An arginine just past a short helix stands out in this site on a DUF1971 domain-containing protein from Sphingopyxis, a surface otherwise made mostly of loops. The binder is an antibody Fv, numbered sequentially along each chain. All structures and outcomes here are computed, and no binding has been measured.

Target: MRGARLPDDCAAYRRLGPFTTATLPPGLLRAHALKPGCCGLATIAAGHIGIVWEDAPDRSIRLGAGDNIVIAPERRHHIAVDGEFTLEIGLNRQSESAVVESAAAKA

Starting design: VH: EVQLVESGGGLVQPGGSLRLSCAASGFTFSSYYMTWVRQAPGKGLEWVSYIRPSGKYSYYADSVKGRFTISRDNSKNTLYLQMNSLRAEDTAVYYCARISVTPRKWASDVWGQGTLVTVSS VL: DIQMTQSPSSLSASVGDRVTITCQASQDIDRGLNWYQQKPGKAPKLLIYDASSLQTGVPSRFSGSGSGTDFTFTISSLQPEDIATYYCQQVWYNPLTFGQGTKVEIK

In silico complex, binder last:
């Protein structure tokens, strides 16, 4: 989702990356999900990536430089690599949520 | 039918070099990640390196960075490990393995039988 | 780097016993964990991938469970041919670290 916004009650608490084609952790290529109460803001600084939703793979989206997308808590997904890229991930927490960080959050 | 066969192991002095080969057959070699895993005598498994299908990106354990180079020749269905500046602690059986990679799998599901490298004065 | 700690380092059990081996990751690795069997003098063999998925051709007495940091491998009824060393491996972060192994013997 280009130009996506976090829910109003989310606050950034951790930044991951930047990741390049060369440095992307293997885990992000696997189907995974963020913990309850944790959402991700993925920002493409350069190149392209795909985000594949495991519950709706026909609604997979290709993102390019300047695009961002919000990844909802607990929604299973994986990154599809198609060429060179630079990706940044911001992890964000709703203020009242108990947070158990996902494996992606700890990358 | 799917098979990996390592070769090139042997005795070498510290500081020496050795090149390992792994011949693949029975699958589309160019579609798979490939890896080297070693095991020192009486010890556990240690991941050494892996390389992506295209050969463009490779990754190394800290213990071998700068000394070992993984490469592949997809036209010959062959994986290589060039080992330079060898040390006694590099003494091990070296396995090549195929890594199957999907969203639900990242796993070494085919292994060779290994080739022994001994680094000794 | 992710440290993988297996417990126990060794065990002896009788044929027919239930055997449990644990593996703990130093960071959350989601389900990025494999289990391998290595018989003396042989190459490792993949048994379980994605924490709980049984590799093709592997007997159903082998199973795996867990996610995050705590993982369990179970042999429901130990057979004489299960004498081996068992290794977990995390595959979320480079370097792709193995546990130190658990040697299983028959009493």

At the start, heavy R52, Y57 and Y59 gather around target T21 and A22, while CDR-H3 and the light chain loops cover much of target P26 to K35. The starting design is the running best until a variant outranks it.

## Light W92L

Light W92L ranks far worse. The CDR-L3 tryptophan lies against target G27, H32 and A103 and shares a backbone hydrogen bond with G27. With leucine, the antibody cannot be placed reliably, suggesting that this surface needs the broad ring.

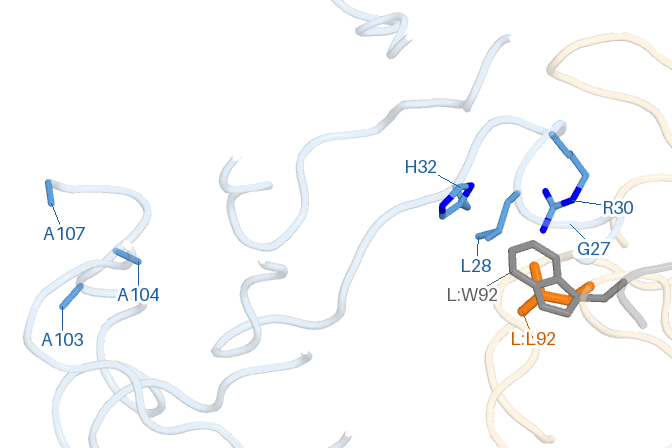
Light W92L near target G27 and H32, with the old side chain gray, the new one orange and target residues blue. In every panel, a dashed line is a polar contact in that particular model; the text counts only contacts that most of the models share.

## Heavy P103L

Heavy P103L is predicted to bind far worse. This CDR-H3 proline rests on target H78, its backbone hydrogen-bonded to that of A31. Leucine leaves the binding mode uncertain, perhaps because proline's rigidity shapes the loop.

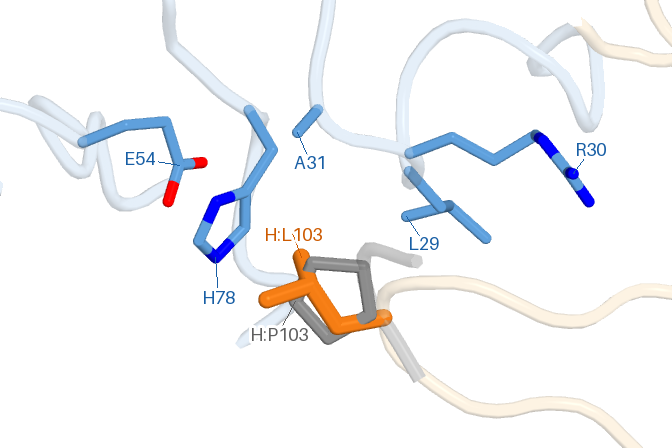
Heavy P103L near target A31 and H78.

## Light D28Q

Light D28Q is predicted to be neutral. In CDR-L1, glutamine gives up a salt bridge to target K35 and contacts with S102, A103 and K106, while light Y93 gains contact with target P25. The aspartate's interactions appear dispensable.

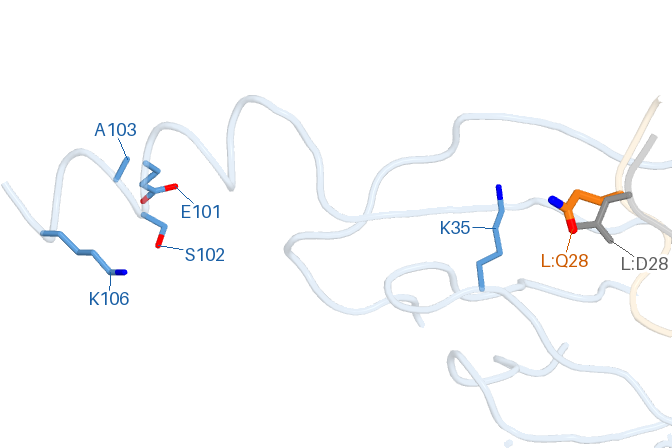
Light D28Q near target K35 and K106.

## Heavy R104D

Heavy R104D is computed to be highly unfavorable. The CDR-H3 arginine only grazes target R30, yet aspartate leaves no dependable model of the complex. So slight a contact does not explain the result.

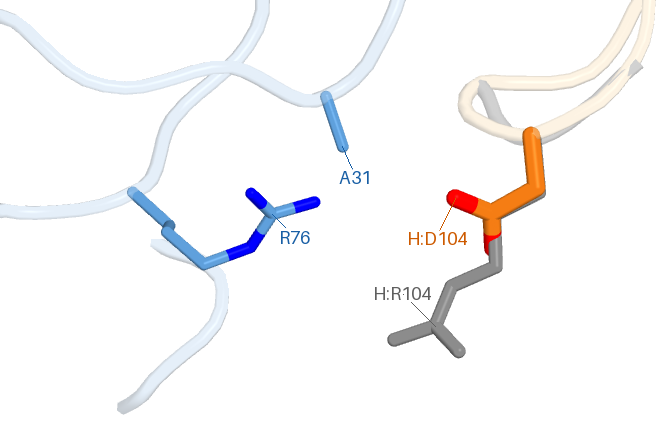
Heavy R104D near target A31 and R76.

## Heavy R104D with light D28F

Heavy R104D/light D28F also ranks far worse, with an uncertain placement. Phenylalanine cannot form the salt bridge to target K35, but R104D does comparable harm alone, so little can be concluded about D28F.

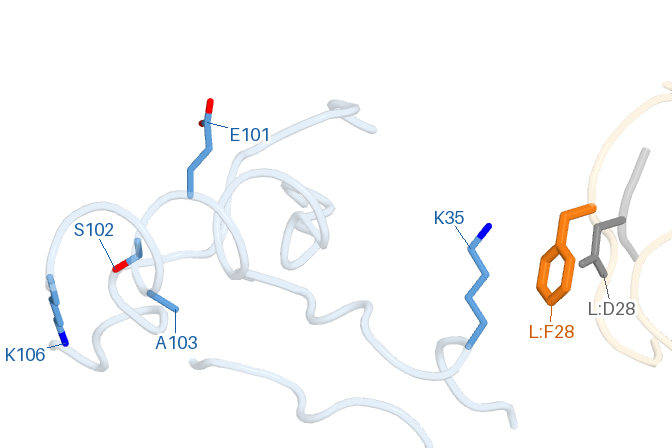
Light D28F near target K35 and K106.

## Light Y93Q

Light Y93Q is predicted to bind better and becomes the running best. The CDR-L3 tyrosine hydrogen-bonds to the backbone of A103 and A107 in the target's tail, whereas glutamine merely brushes P25 and P26. Elsewhere, light D30 gains a salt bridge to target R76 and light W92 reaches target L28, though light R31 approaches the like-charged R76. The benefit may come from this resettling.

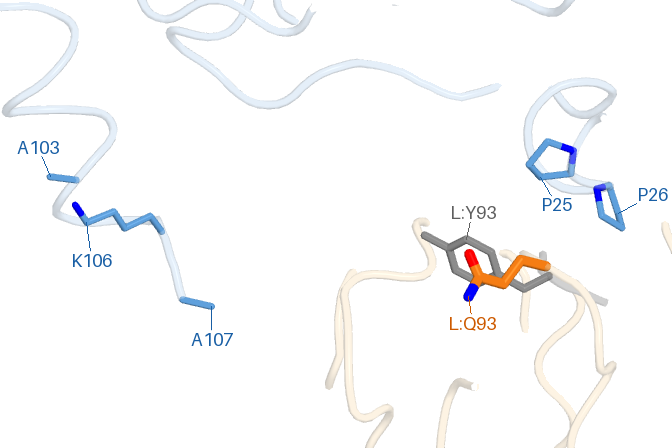
Light Y93Q with target P25, P26, A103 and A107.

## Light G32S/D50E

Light G32S/D50E is expected to help, and both replacements are carried forward. Serine in CDR-L1 hydrogen-bonds to target R30, which glycine scarcely reached, and glutamate in CDR-L2 keeps the salt bridge to it. The backbone of light V91 also gains a hydrogen bond to R30. Surrounding the arginine with oxygens plausibly explains the gain, though neither replacement is isolated.

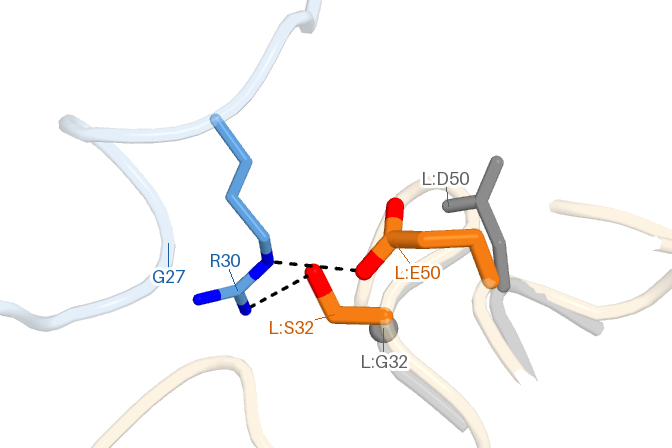
Light G32S/D50E near target G27 and R30.

## Heavy P103Y/W106V

Heavy P103Y/W106V is predicted to be strongly deleterious, and the complex cannot be modelled with confidence. The variant removes both the proline at target A31 and H78 and the ring against P26 and R30. Either loss could be responsible.

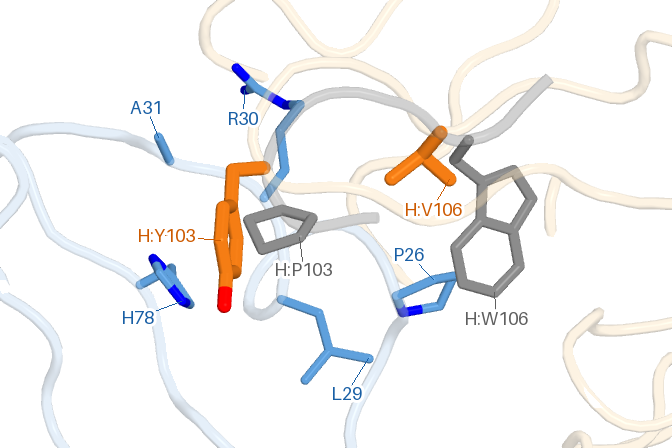
Heavy P103Y/W106V near target P26, R30, A31 and H78.

## Heavy W106F

Heavy W106F ranks better and joins the running best. Phenylalanine in CDR-H3 covers target P26 and R30 as tryptophan does, while light N94 loses its close contact with P26. The smaller ring may fit more easily, but the contacts show no clear cause.

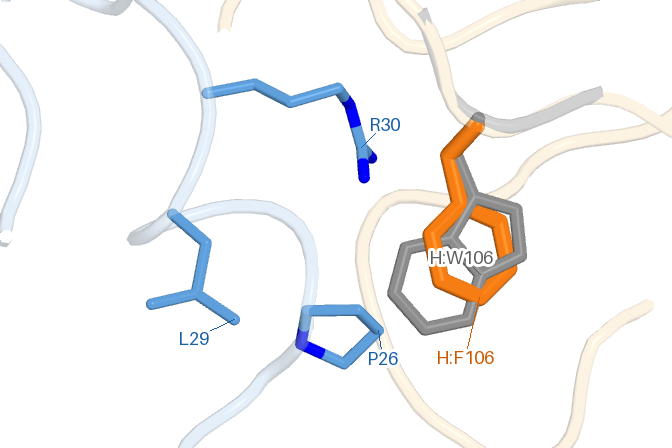
Heavy W106F near target P26 and R30.

## Heavy R104Q with light N94H/P95S

Heavy R104Q/light N94H/P95S is computed to be favorable, and all three are kept. Asparagine only skims target P26, but histidine in CDR-L3 lies against it and hydrogen-bonds to the backbone of A22, T23 and L24. Light 95 has no lasting target contact either way. Glutamine gives up a salt bridge that heavy R104 makes to target E54 in the running best, so a positive charge there is not essential. Histidine is a plausible source of the gain, but is not tested alone.

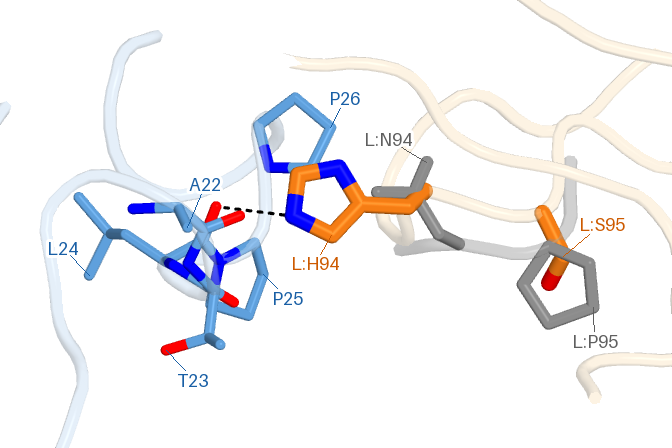
Light N94H/P95S beside target A22 to P26.

## Light D28Y/D30P/S32T

Light D28Y/D30P/S32T is expected to hurt badly. Tyrosine stays against target K35 and adds a hydrogen bond to the A33 backbone. Proline still meets target H32 but loses the aspartate's bonds to A33 and R76, and threonine touches R30 without serine's hydrogen bond. The polar losses in CDR-L1 probably outweigh the addition.

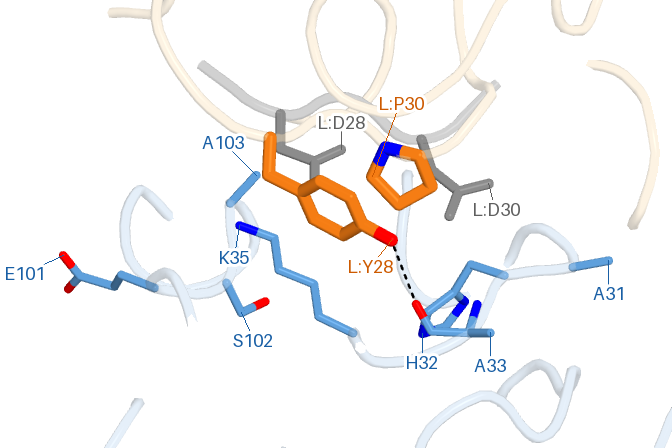
Light D28Y/D30P near target H32, A33 and K35.

## Heavy F106I with light D28E

Heavy F106I/light D28E is predicted to bind worse. Isoleucine still contacts target P26 and R30, and glutamate adds a salt bridge to K35. Light D30 gains a salt bridge to target R30, but light V91 loses its hydrogen bond to that arginine. A branched side chain may support R30 less well than a flat ring, although the two effects cannot be separated.

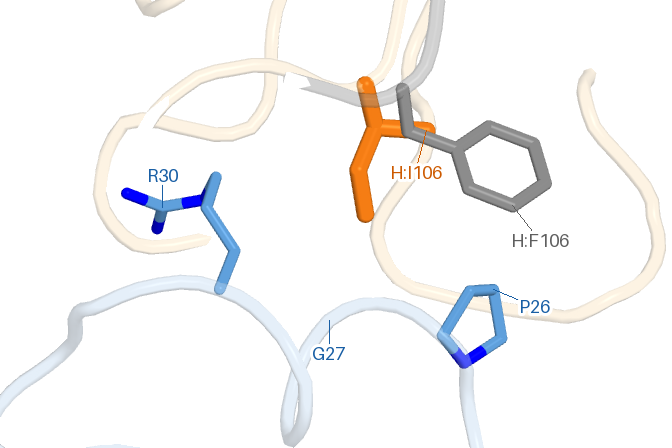
Heavy F106I near target P26 and R30.

## Heavy Y50M

Heavy Y50M leaves the ranking essentially unchanged and is not kept. The CDR-H2 tyrosine just reaches target P26, and methionine makes no consistent contact. Heavy P103 loses its bond to target A31, light H94 its bond to T23 and light D28 its contact with K35, apparently at little cost.

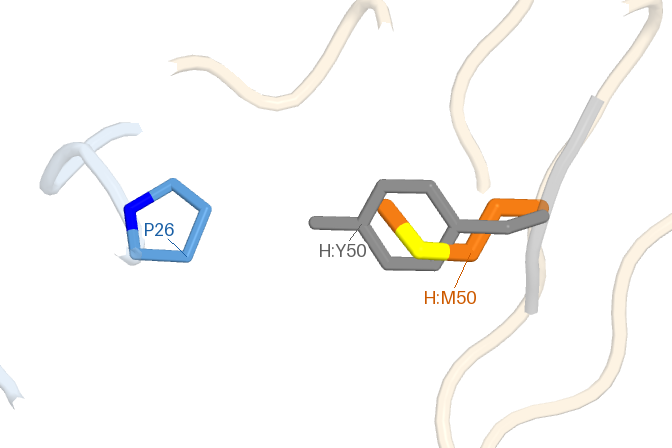
Heavy Y50M near target P26.

## Heavy K105S with light D30K

Heavy K105S/light D30K is computed to be very unfavorable. Heavy 105 is marginal to target R30 before and after. Lysine at light 30 keeps the contacts with target H32 and A33 but loses the R76 salt bridge, and light D28 leaves target K35. Reversing the charge beside R76 is the likelier cause.

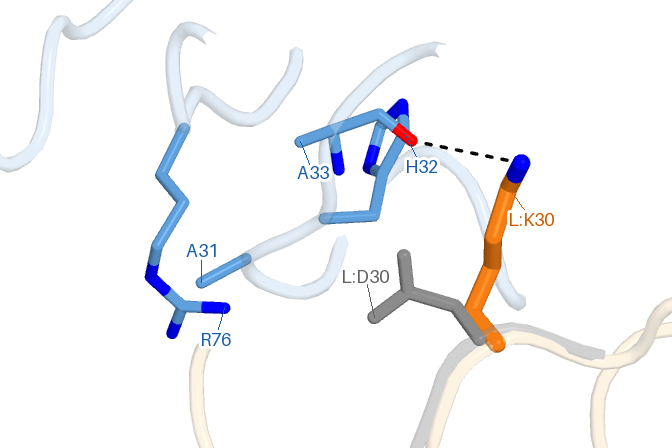
Light D30K near target H32, A33 and R76.

## Heavy Y50I/K56I with light R31Y

Heavy Y50I/K56I/light R31Y ranks worse. Tyrosine settles against target R76, removing a clash of like charges. Neither CDR-H2 isoleucine holds a target contact, however, so the salt bridge from heavy K56 to target E84 disappears. Light H94 also loses its bonds to target T23 and L24. These losses could mask any benefit from the tyrosine.

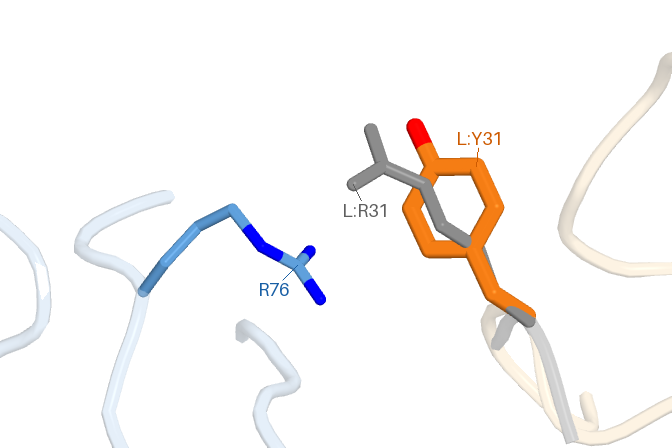
Light R31Y near target R76.

## Light V91R

Light V91R is predicted to bind much worse. The CDR-L3 valine hydrogen-bonds to target R30 through its backbone. Arginine loses that bond and presses a positive charge against R30, so repulsion and crowding are likely causes.

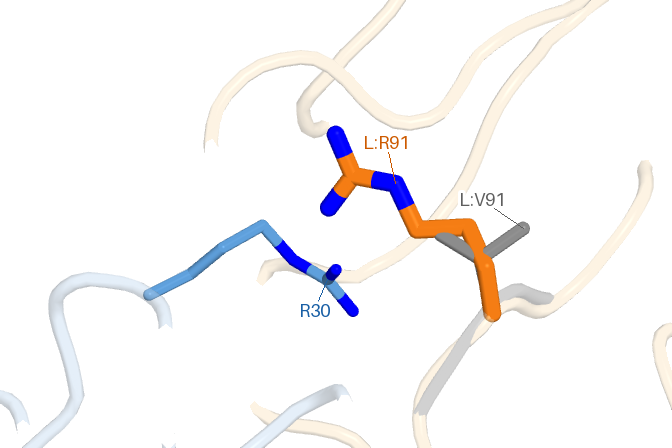
Light V91R near target R30.

## Light Q93Y

Light Q93Y is predicted to be neutral, so glutamine stays. Both side chains only graze target P26, and the restored tyrosine does not regain the tail. The earlier advantage of glutamine seems to depend on its surroundings.

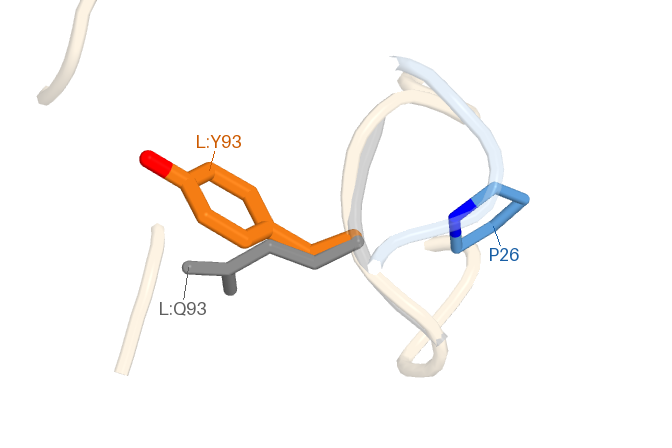
Light Q93Y near target P26.

## What the predictions favor

The best design overall carries heavy R104Q/W106F and light G32S/D50E/Y93Q/N94H/P95S. It ranks far better than the start, with a confidently predicted interface.

Final design: VH: EVQLVESGGGLVQPGGSLRLSCAASGFTFSSYYMTWVRQAPGKGLEWVSYIRPSGKYSYYADSVKGRFTISRDNSKNTLYLQMNSLRAEDTAVYYCARISVTPQKFASDVWGQGTLVTVSS VL: DIQMTQSPSSLSASVGDRVTITCQASQDIDRSLNWYQQKPGKAPKLLIYEASSLQTGVPSRFSGSGSGTDFTFTISSLQPEDIATYYCQQVWQHSLTFGQGTKVEIK

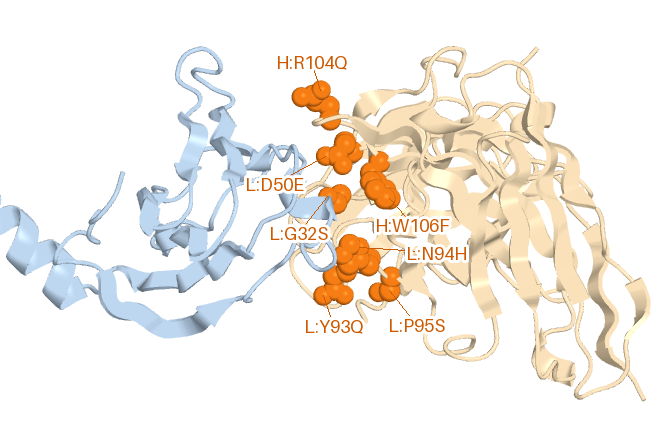
The final complex, with the target pale blue, the binder pale orange and side chains that differ from the start as orange spheres.

The predictions favor enclosing target R30 with an acid at light 50, a small hydrogen-bonding residue at light 32, the backbone of light V91 and a phenylalanine at heavy 106 that also covers target P26. They favor tryptophan at light 92 over target G27, L28 and H32, and proline at heavy 103 beside target A31 and H78. The better designs also pair light D30 with target R76 and offer light H94 to the backbone of target A22 to L24. Heavy R52, Y57 and Y59 hold target T21 and A22, although they are never varied, and heavy K56 pairs with target E84.

Light 28 and 93 and heavy 50 appear more tolerant, and contact with the target's tail seems unnecessary. The predictions argue against arginine at light 91, aspartate at heavy 104 and leucine at light 92 or heavy 103. Less certainly, since these come only in combinations, they disfavor losing the acid at light 30 or the aromatic ring at heavy 106.